The target is a bacterial PemK/MazF family toxin from a type II toxin-antitoxin system, with this sequence: MTNFNFGDVVLLPFPFTNQTNTKQRPAVIISSQIYNITRPDVVVMAITSKQKQDADPLTLKLKNWEIAGLLKQSCIKPVMATIEKNIIVKKLGHLPPEDLQPLEHLIQKVLGNAN

The starting binder is a nanobody, numbered sequentially along its chain: QVQLVESGGGSAQPGGSLRLSCAVSGSLSDAFSLGWFRQAPGKQRELVARILSETGFINYADSVKGRFTISRDNGWNTVYLQSNSLKPEDSAVYYCNVLESIDEGYTIEDYWGQGTQVTVSS

In silico complex, binder last:
């Protein structure tokens, strides 16, 4: 029923370390439209507001986190998961083009055999 | 623990106005959003408007821009939605919502009111 698109920012009960944790965390949908329409699941990347040193090449600071519905300055981490659509609690927002293009580059850096 | 109570719903004519209020009780962290969602029969609950505590940034759904205004009191004890130029498609149950960041953003808490009905006649 709910349509999810590449660049949607969602809230989900996504455990990163403790399987008994029911805490809700933000993530961005990185799966394509064909994937999202045809399958019961989506692929996401984790979002965090926790700051690291600035020179991490596999993280992306979000320029427009506010319009995307995040509560604090945030970045996308190279942590991916495939999740069922029905566990997504809500859509918080959508990344504008200024953040989408760098996100596409981040995905290419993290996945595949590119040099 | 946060509690949210909506008021101000009711019936309106097309082109009319309603002012919704949400009373917020309990303690909030330093980083939260406070706002309104709505759900019409057979539709998904959708964002209407929200204010971010960190920066004061305000989001409006495209469908309400220029017609609806969200505001709050200085203490974040009440959030308002001034709904002008009402249309039949604005008919829905309107819910007050708080998202609250804890654990420095690792965890988001999601609080909802019980909702207030807005009905715009044709």
């Amino acid at each position: 029923m709910t349509n999810f698109n590449f660049g949607d920012v969602v809230l989900l009960p996504f455990p990163f370390t403790n399987q008994t944790n029911t805490k809700q965390r933000p993530a961005v949908i990185i799966s394509s439209q064909i994937y999202n329409i045809t399958r019961p699941d989506v692929v996401v990347m984790a979002i965090t507001s926790k700051q690291k040193q600035d020179a991490d090449p596999l993280t992306l600071k979000l320029k427009n986190w506010e319009i995307a519905g995040l509560l604090k300055q945030s970045c996308i981490k190279p942590v991916m998961a495939t999740i069922e659509k029905n566990i997504i609690v809500k859509k918080l927002g959508h990344l504008p083009p200024e953040d989408l293009q760098p996100l596409e580059h981040l995905i290419q850096k993290v996945l595949g055999n590119a040099n | 623990q946060v509690q949210l109570v909506e008021s101000g719903g009711g019936s309106a004519q097309p082109g009319g106005s309603l002012r919704l209020s949400c009373a917020v009780s309990g303690s909030l962290s330093d980083a939260f959003s406070l706002g309104w969602f709505r759900q019409a029969p057979g539709k998904q609950r959708e964002l209407v408007a929200r204010i971010l505590s960190e920066t004061g940034f305000i989001n409006y759904a495209d469908s309400v821009k220029g017609r609806f205004t969200i505001s709050r009191d200085n203490g974040w004890n009440t959030v308002y939605l001034q709904s002008n130029s009402l249309k039949p498609e604005d008919s829905a149950v309107y819910y007050c919502n708080v998202l609250e960041s804890i654990d420095e953003g690792y965890t988001i808490e999601d609080y909802w009111g019980q909702g207030t009905q807005v009905t715009v006649s044709s």

All structures and outcomes here are computed predictions, and none comes from an assay.

The first trial is Ser33Ala + Phe57Val. The binder's Ser33, in CDR1, only grazes target Leu71, while its Phe57, in CDR2, rests against target Glu66 and Ile67. The variant ranks far worse than the start, which remains the working design. No reliable binding pose emerges. Valine may be too short to replace the ring, though either substitution could be responsible.

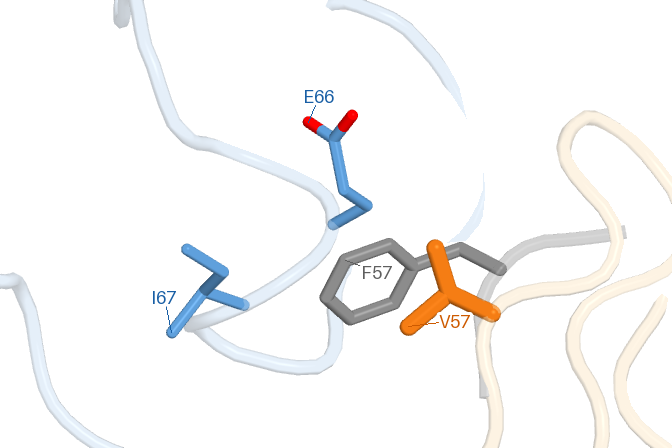
Phe57Val beside target Glu66 and Ile67, with the old side chain in gray, the new one in orange and target residues in blue. Each close-up shows one of several predicted models, with close polar atoms joined by dashes; some don't hold up in repeat predictions, and the text doesn't count them.

Next comes Leu52Thr + Thr55Phe + Asn97Leu. In CDR2, Leu52 touches target Glu66, and Thr55 lies against target Trp65 and hydrogen-bonds to that same glutamate. In CDR3, Asn97 hydrogen-bonds to target Lys90. This also ranks far worse, with no dependable placement on the toxin. Neither phenylalanine nor leucine can supply the old side-chain hydrogen bonds, which may contribute.

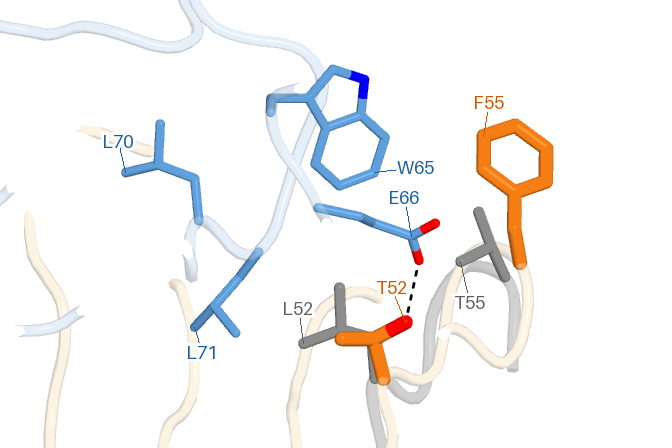
Thr55Phe and Leu52Thr, with target Trp65, Glu66, Leu70 and Leu71.

Now we take Leu52Ile alone, altering the CDR2 leucine that leans on target Glu66. It ranks better and becomes the working design. Ile52 meets target Trp65 instead, and over in CDR3, Tyr106 shifts from target Lys50 to Thr48. Isoleucine is the same size as leucine but branches closer to the backbone, and that shape probably lets it settle against the tryptophan's broad nonpolar ring.

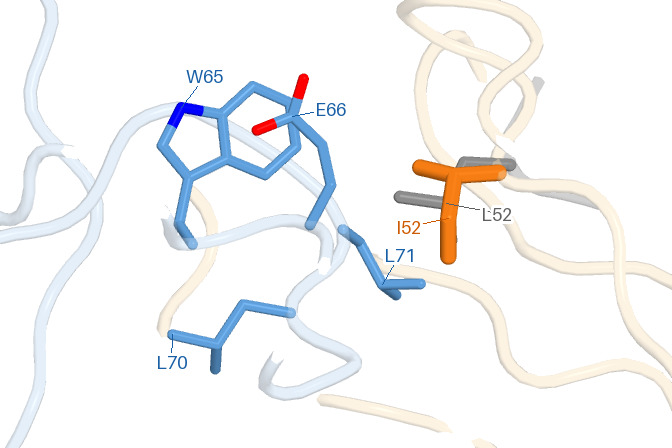
Leu52Ile near target Trp65, Glu66, Leu70 and Leu71.

With Ile52 in place, the next trial is Thr55His + Asn59Met + Ser101Trp. Thr55 contacts target Trp65 and Glu66, its CDR2 neighbour Asn59 skims target Glu66 and Ile67, and Ser101 in CDR3 just reaches target Leu71 and Lys72. The combination ranks worse. His55 keeps the hydrogen bond to the glutamate but leaves target Trp65, and Met59 finds target Gly69. Trp101 spreads over target Pro26, Ser49, Leu71 and Lys72, hydrogen-bonding to the serine. Added contact is evidently not enough, and losing the touch on target Trp65 is one possible cost.

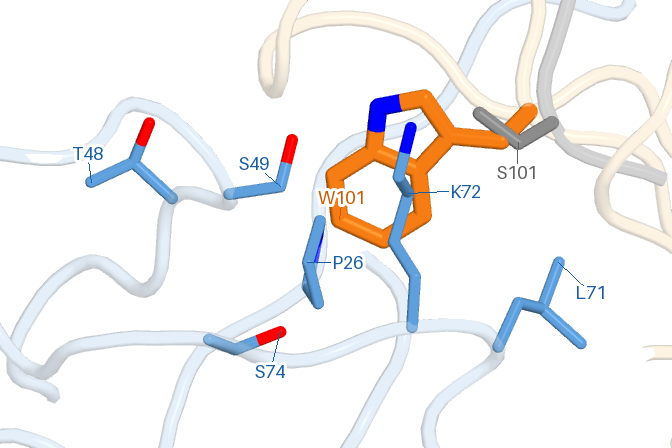
Ser101Trp among target Pro26, Thr48, Ser49, Leu71, Lys72 and Ser74.

Leu99Val + Ser101Arg + Asp103Tyr falls entirely within CDR3. Leu99 sits against target Leu71 and Leu92, Ser101 is at the edge of target Leu71 and Lys72, and Asp103 forms a salt bridge with target Lys23. The result ranks far worse, and its pose is uncertain. Plausible costs are a smaller hydrophobic side chain, a missing salt bridge and a new positive charge near a target lysine.

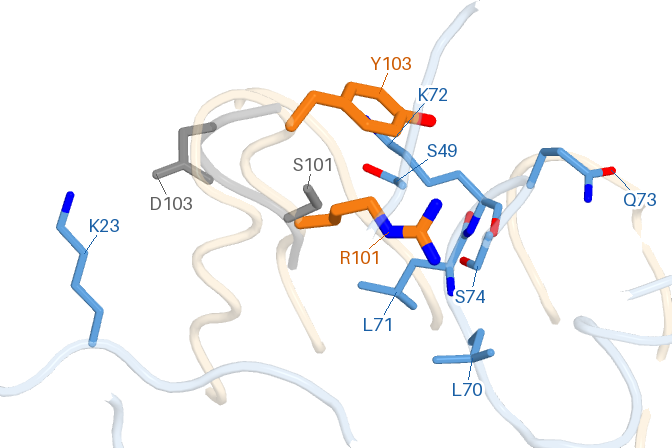
Asp103Tyr and Ser101Arg laid onto the earlier design's pose, near target Lys23, Ser49, Leu71 and Lys72.

Back in CDR2, Phe57Asn replaces the ring that covers target Glu66 and Ile67. On its own, this substitution ranks far worse, and no trustworthy complex is predicted. A small polar amide probably cannot cover the target's isoleucine and the carbon stem of its glutamate as the ring does.

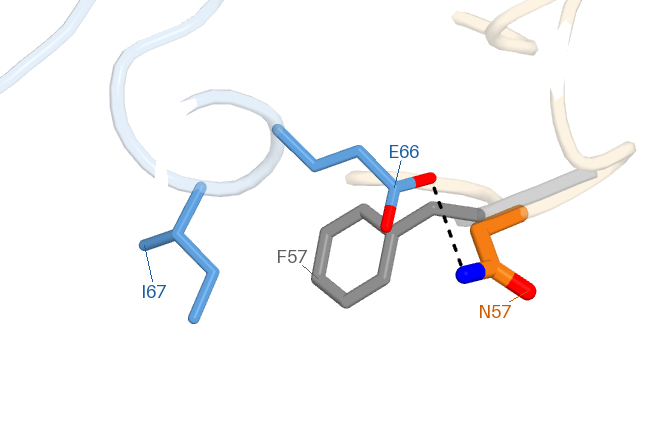
Phe57Asn next to target Glu66 and Ile67.

Consider Ser101Arg + Asp103Glu + Glu104Gly. Ser101 brushes target Leu71 and Lys72, Asp103 pairs with target Lys23, and the backbone of Glu104 hydrogen-bonds to target Ser49. Again the variant ranks far worse, without a settled pose. Adding arginine and removing an acid makes CDR3 less negative, which may suit this lysine-rich surface poorly, and glycine may loosen the loop.

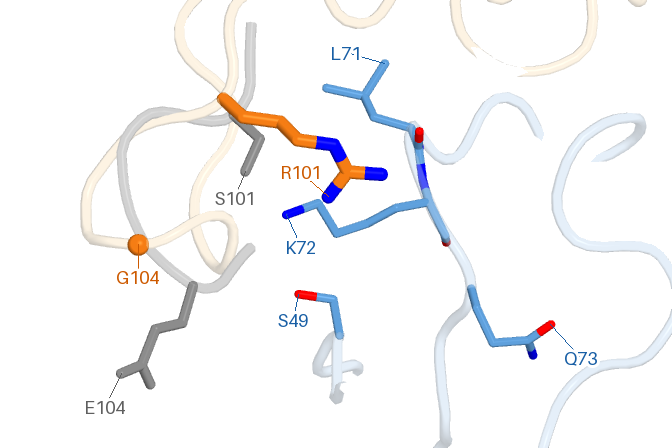
Ser101Arg and Glu104Gly superimposed on the earlier design's pose, with target Ser49, Leu71, Lys72 and Gln73.

Phe57Met + Tyr106Phe + Thr107Lys spans two loops. Phe57 lies on target Glu66 and Ile67, while in CDR3 Tyr106 meets target Thr48 and Thr107 meets target Lys23. It ranks far worse, and the binder cannot be placed with confidence. Putting lysine beside lysine could be repulsive, but we cannot separate that from losing the ring at 57 or the hydroxyl at 106.

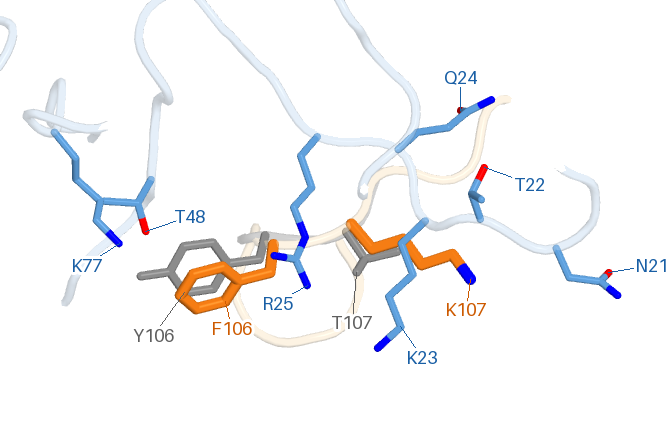
Tyr106Phe and Thr107Lys laid onto the earlier design's pose, near target Lys23, Gln24, Arg25 and Thr48.

In Thr55Tyr + Phe57Tyr + Leu99Phe, every new side chain is aromatic. Beforehand, Thr55 and Phe57 together cover the target helix at Trp65, Glu66 and Ile67, and Leu99 touches target Leu71 and Leu92. This set ranks far worse. Tyr57 retains the old contacts, but Tyr55 holds only target Trp65 and gives up the hydrogen bond. Phe99 adds target Lys90, while binder Ile108 loses target Pro26 and Leu71. Perhaps the larger ring at 99 crowds that isoleucine out of position.

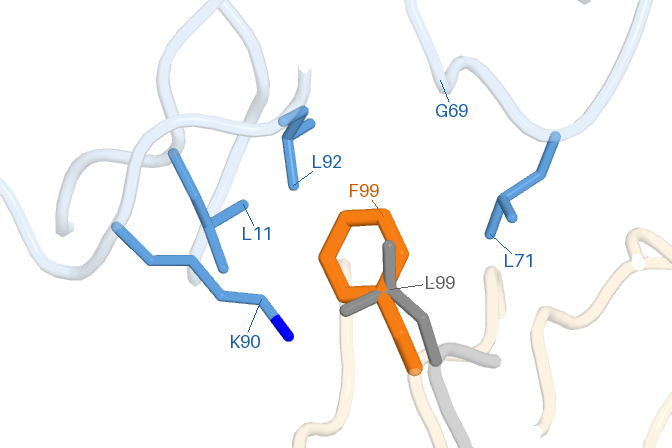
Leu99Phe with target Leu11, Gly69, Leu71, Lys90 and Leu92.

We move to Arg50Gln + Phe57Ile. Arg50, in CDR2, hydrogen-bonds to the backbone of target Leu92, and Phe57 rests on target Glu66 and Ile67. The pair ranks far worse and yields no credible pose. Glutamine may fall short of the backbone that arginine reaches, although removing the ring could also account for the drop.

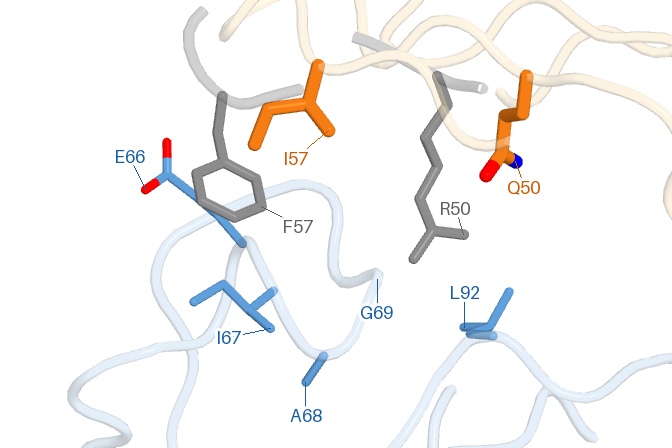
Arg50Gln and Phe57Ile, with target Glu66, Ile67, Ala68, Gly69 and Leu92.

Ser33Gly + Tyr106Leu changes a serine in faint contact with target Leu71 and the tyrosine against target Thr48. This one ranks worse. Gly33 stays peripheral, and Leu106 turns to target Arg25 and Lys50. Binder Asn59 gains a hydrogen bond to the backbone of target Glu66, but Asn97 loses its bond to target Lys90 and Leu99 leaves target Leu92. The pattern suggests that CDR3 is seated less well.

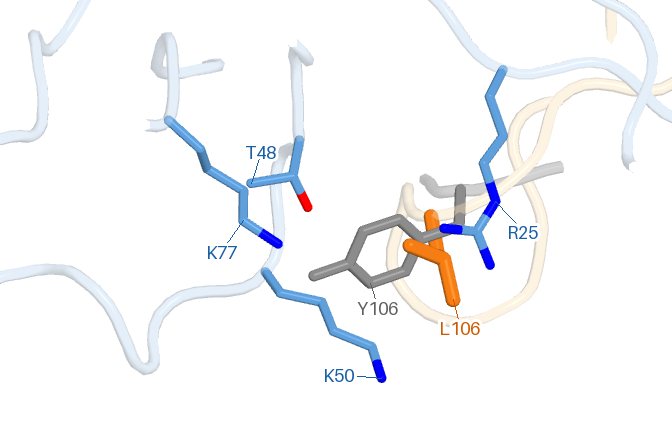
Tyr106Leu among target Arg25, Thr48, Lys50 and Lys77.

The next trial is Glu54Ser + Thr55Asp + Ile108Thr. Glu54 and Thr55 of CDR2 both touch target Trp65, and Thr55 also bonds to target Glu66. Ile108, in CDR3, nestles among target Leu11, Pro26 and Leu71, with a backbone-to-backbone hydrogen bond to target Gln24. The variant ranks far worse, leaving no pose we can interpret. Threonine is probably too polar for that hydrophobic patch, and Asp55 may repel the target's glutamate.

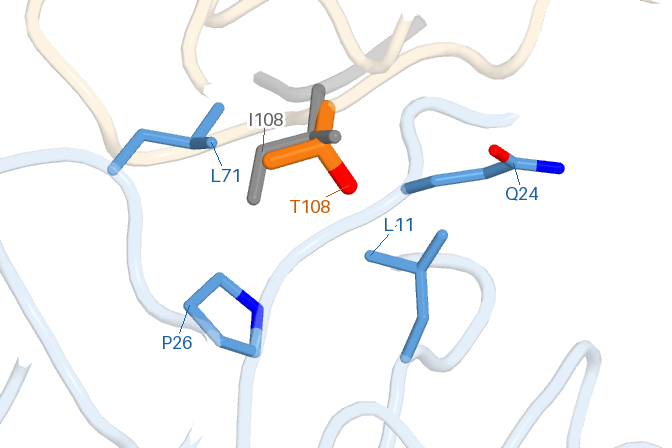
Ile108Thr superimposed on the earlier design's pose, with target Leu11, Gln24, Pro26 and Leu71.

Ala31Val + Ile52Trp + Thr107Trp alters a residue in each CDR. Ala31 lightly touches target Leu71 and Lys72, Ile52 lies against target Trp65, and Thr107 against target Lys23. Together they rank far worse, and the binding arrangement is unresolved. All three side chains grow, so crowding is a reasonable guess.

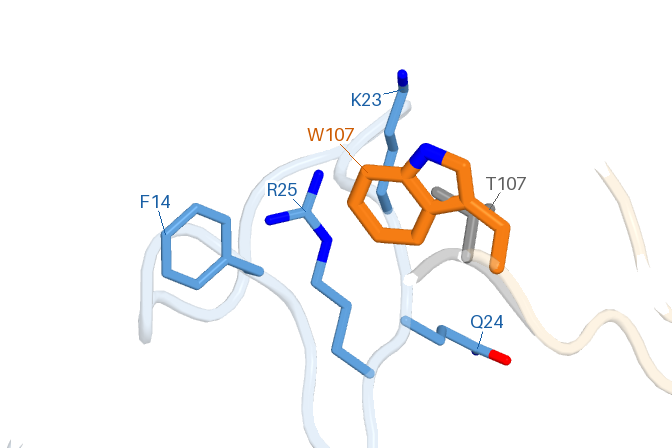
Thr107Trp laid onto the earlier design's pose, beside target Phe14, Lys23, Gln24 and Arg25.

Now take Phe57Arg + Glu100Asp + Thr107Ser. Phe57 covers target Glu66 and Ile67, Glu100 in CDR3 grazes target Leu71, and Thr107 leans on target Lys23. The design ranks worse. Arg57 keeps both of the ring's partners and Asp100 remains marginal, but Ser107 leaves the lysine and only skims target Gln24 and Arg25. Binder Leu99 loses target Leu92, and binder Ile108 loses target Leu11, so looser hydrophobic packing in CDR3 may be the cost.

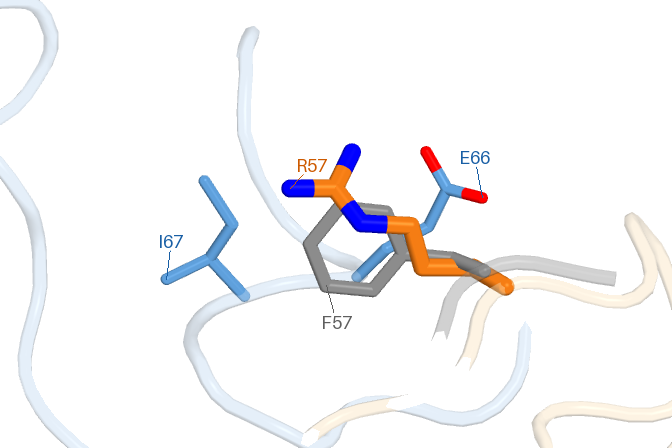
Phe57Arg beside target Glu66 and Ile67.

Asp30Ser + Phe57Arg + Thr107Ser repeats two of those substitutions, at the ring on target Glu66 and Ile67 and the threonine on target Lys23. Asp30, in CDR1, has no consistent contact with the toxin. This version ranks far worse than the working design and lacks a reliable pose. It differs from the preceding variant only at binder positions 30 and 100, and the contacts do not explain the larger drop.

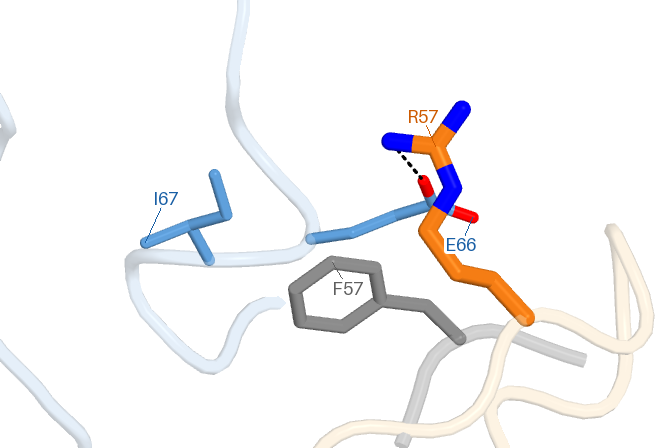
Phe57Arg in this variant, with target Glu66 and Ile67.

Then we have Ala31Ser + Ile52Met + Phe57Arg. Ala31 is at the fringe of target Leu71 and Lys72, Ile52 touches target Trp65, and Phe57 rests on target Glu66 and Ile67. The trio ranks better and is carried forward as the working design. Ser31 sits more closely against target Leu71 and Lys72, Met52 reaches target Glu66 and Leu71, and Arg57 forms a salt bridge with that glutamate. Meanwhile binder Thr55 leaves target Trp65, and Asn97 loses its bond to target Lys90. The new contacts may outweigh these losses, but this trial cannot credit any one substitution.

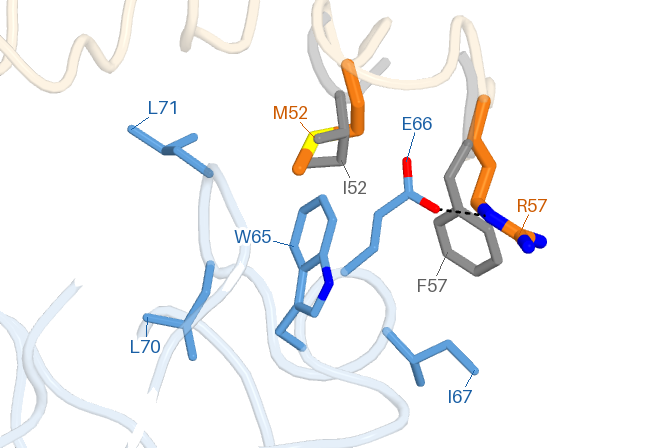
Ile52Met and Phe57Arg, with target Trp65, Glu66, Ile67, Leu70 and Leu71.

On this background, Leu99Asp + Thr107Glu puts two acids into CDR3, where Leu99 contacts target Leu71 and Leu92 and Thr107 contacts target Lys23. It ranks far worse. Both acids do form salt bridges, Asp99 with target Lys90 and Glu107 with target Lys23. However, Asp99 loses target Leu92 and still lies against target Leu71. Taking a charge out of water and placing it beside a leucine probably costs more than the bridges return.

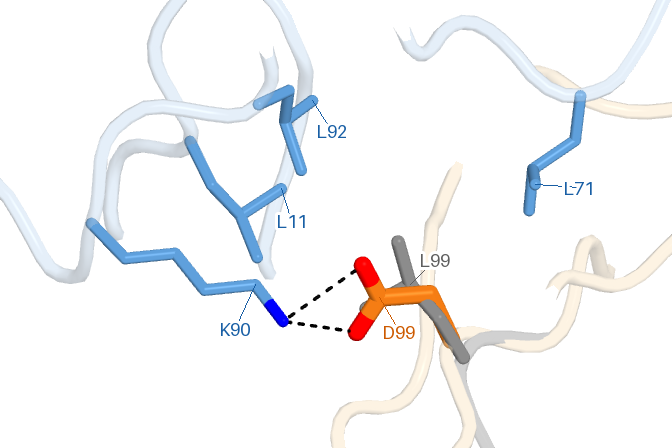
Leu99Asp among target Leu11, Leu71, Lys90 and Leu92.

Next is Thr55Ser + Glu104Ile + Asp110Ser. Thr55 touches and hydrogen-bonds to target Glu66, the Glu104 backbone bonds to target Ser49, and Asp110 in CDR3 makes a salt bridge with target Lys90. The variant ranks far worse. Ser55 bonds to the glutamate through both side chain and backbone, and Ile104 preserves its backbone bond, but Ser110 only brushes target Thr22, Gln24 and Lys90. The lost salt bridge is a likely contributor, though it is not tested alone.

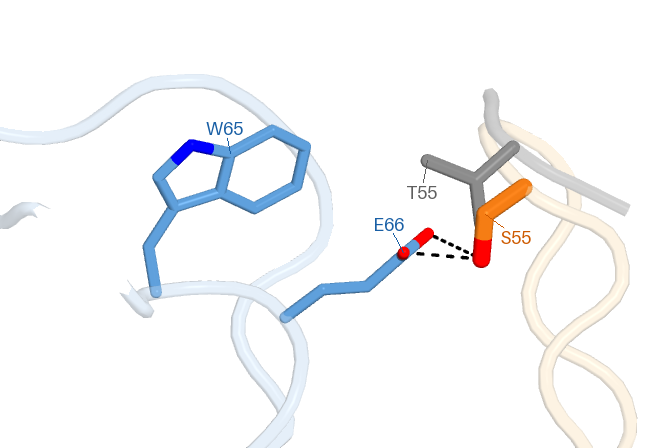
Thr55Ser next to target Trp65 and Glu66.

Met52Ile + Arg57Phe returns two CDR2 positions to earlier residues while keeping Ser31. Going in, Met52 touches target Glu66 and Leu71, and Arg57 pairs with that glutamate. This ranks better and becomes the working design. Ile52 and Thr55 regain target Trp65, Phe57 covers target Glu66 and Ile67, and Asn97 bonds to target Lys90 again, although Ser31 eases off target Leu71. Nonpolar coverage of the helix seems to be worth more here than the salt bridge.

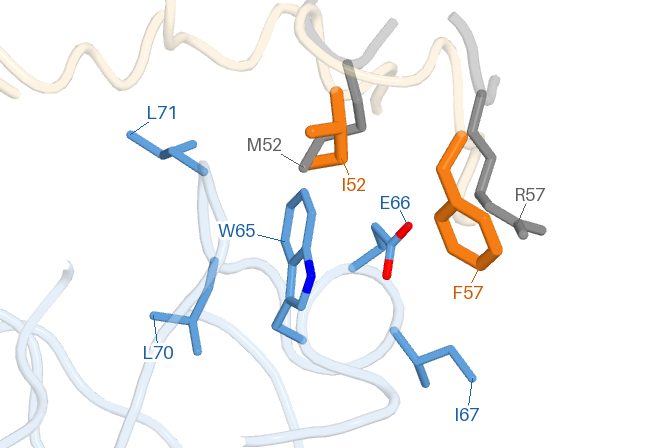
Met52Ile and Arg57Phe, with target Trp65, Glu66, Ile67, Leu70 and Leu71.

That design is the best overall, and this is its sequence: QVQLVESGGGSAQPGGSLRLSCAVSGSLSDSFSLGWFRQAPGKQRELVARIISETGFINYADSVKGRFTISRDNGWNTVYLQSNSLKPEDSAVYYCNVLESIDEGYTIEDYWGQGTQVTVSS

It carries just Ala31Ser + Leu52Ile, ranks far better than the start and has a confidently predicted interface. Only Ser31 separates it from the earlier Leu52Ile design, so the serine accounts for that further gain, though it is not among the main contacts of the final model and the reason is unclear. In that model, binder Tyr106 lies among target Pro26, Ile47, Thr48, Ser49, Leu70 and Lys72, hydrogen-bonding to target Ser74 and the Leu71 backbone. Further hydrogen bonds join binder Ser101 to target Lys72, the binder's Gly105 backbone to target Arg25, and framework Gln44 to target Thr2.

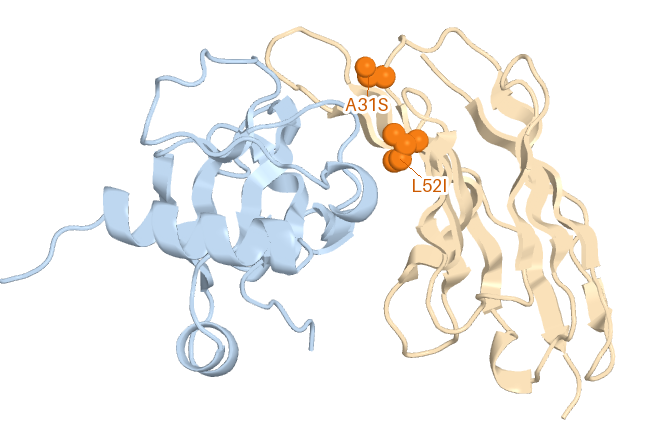
The whole final complex, with the target in pale blue, the binder in pale orange and side chains that differ from the start as orange spheres.

So what does this target want from a binder? Against its helix at Trp65, Glu66 and Ile67, the predictions favor a CDR2 with a compact, branched isoleucine at 52, a small threonine at 55 and a phenyl ring at 57. In CDR1 they favor a small polar serine at 31. The evidence is cleanest at 31, 52 and 57, since other positions change only in combinations.

In CDR3, the favored designs keep aliphatic Leu99 and Ile108 on the patch formed by target Leu11, Pro26, Leu71 and Leu92, with tyrosine at 106 and threonine at 107. Around that core, they keep binder Asn97 and Asp110 as polar partners for target Lys90, and the long Arg50 for the backbone of target Leu92. The predictions argue against a small polar residue at 57 and, more tentatively, against polar or charged residues at 99 and 108, stripping acids from CDR3, or adding several bulky side chains at once. Above all, they favor preserving a close hydrophobic fit over trading it for extra salt bridges.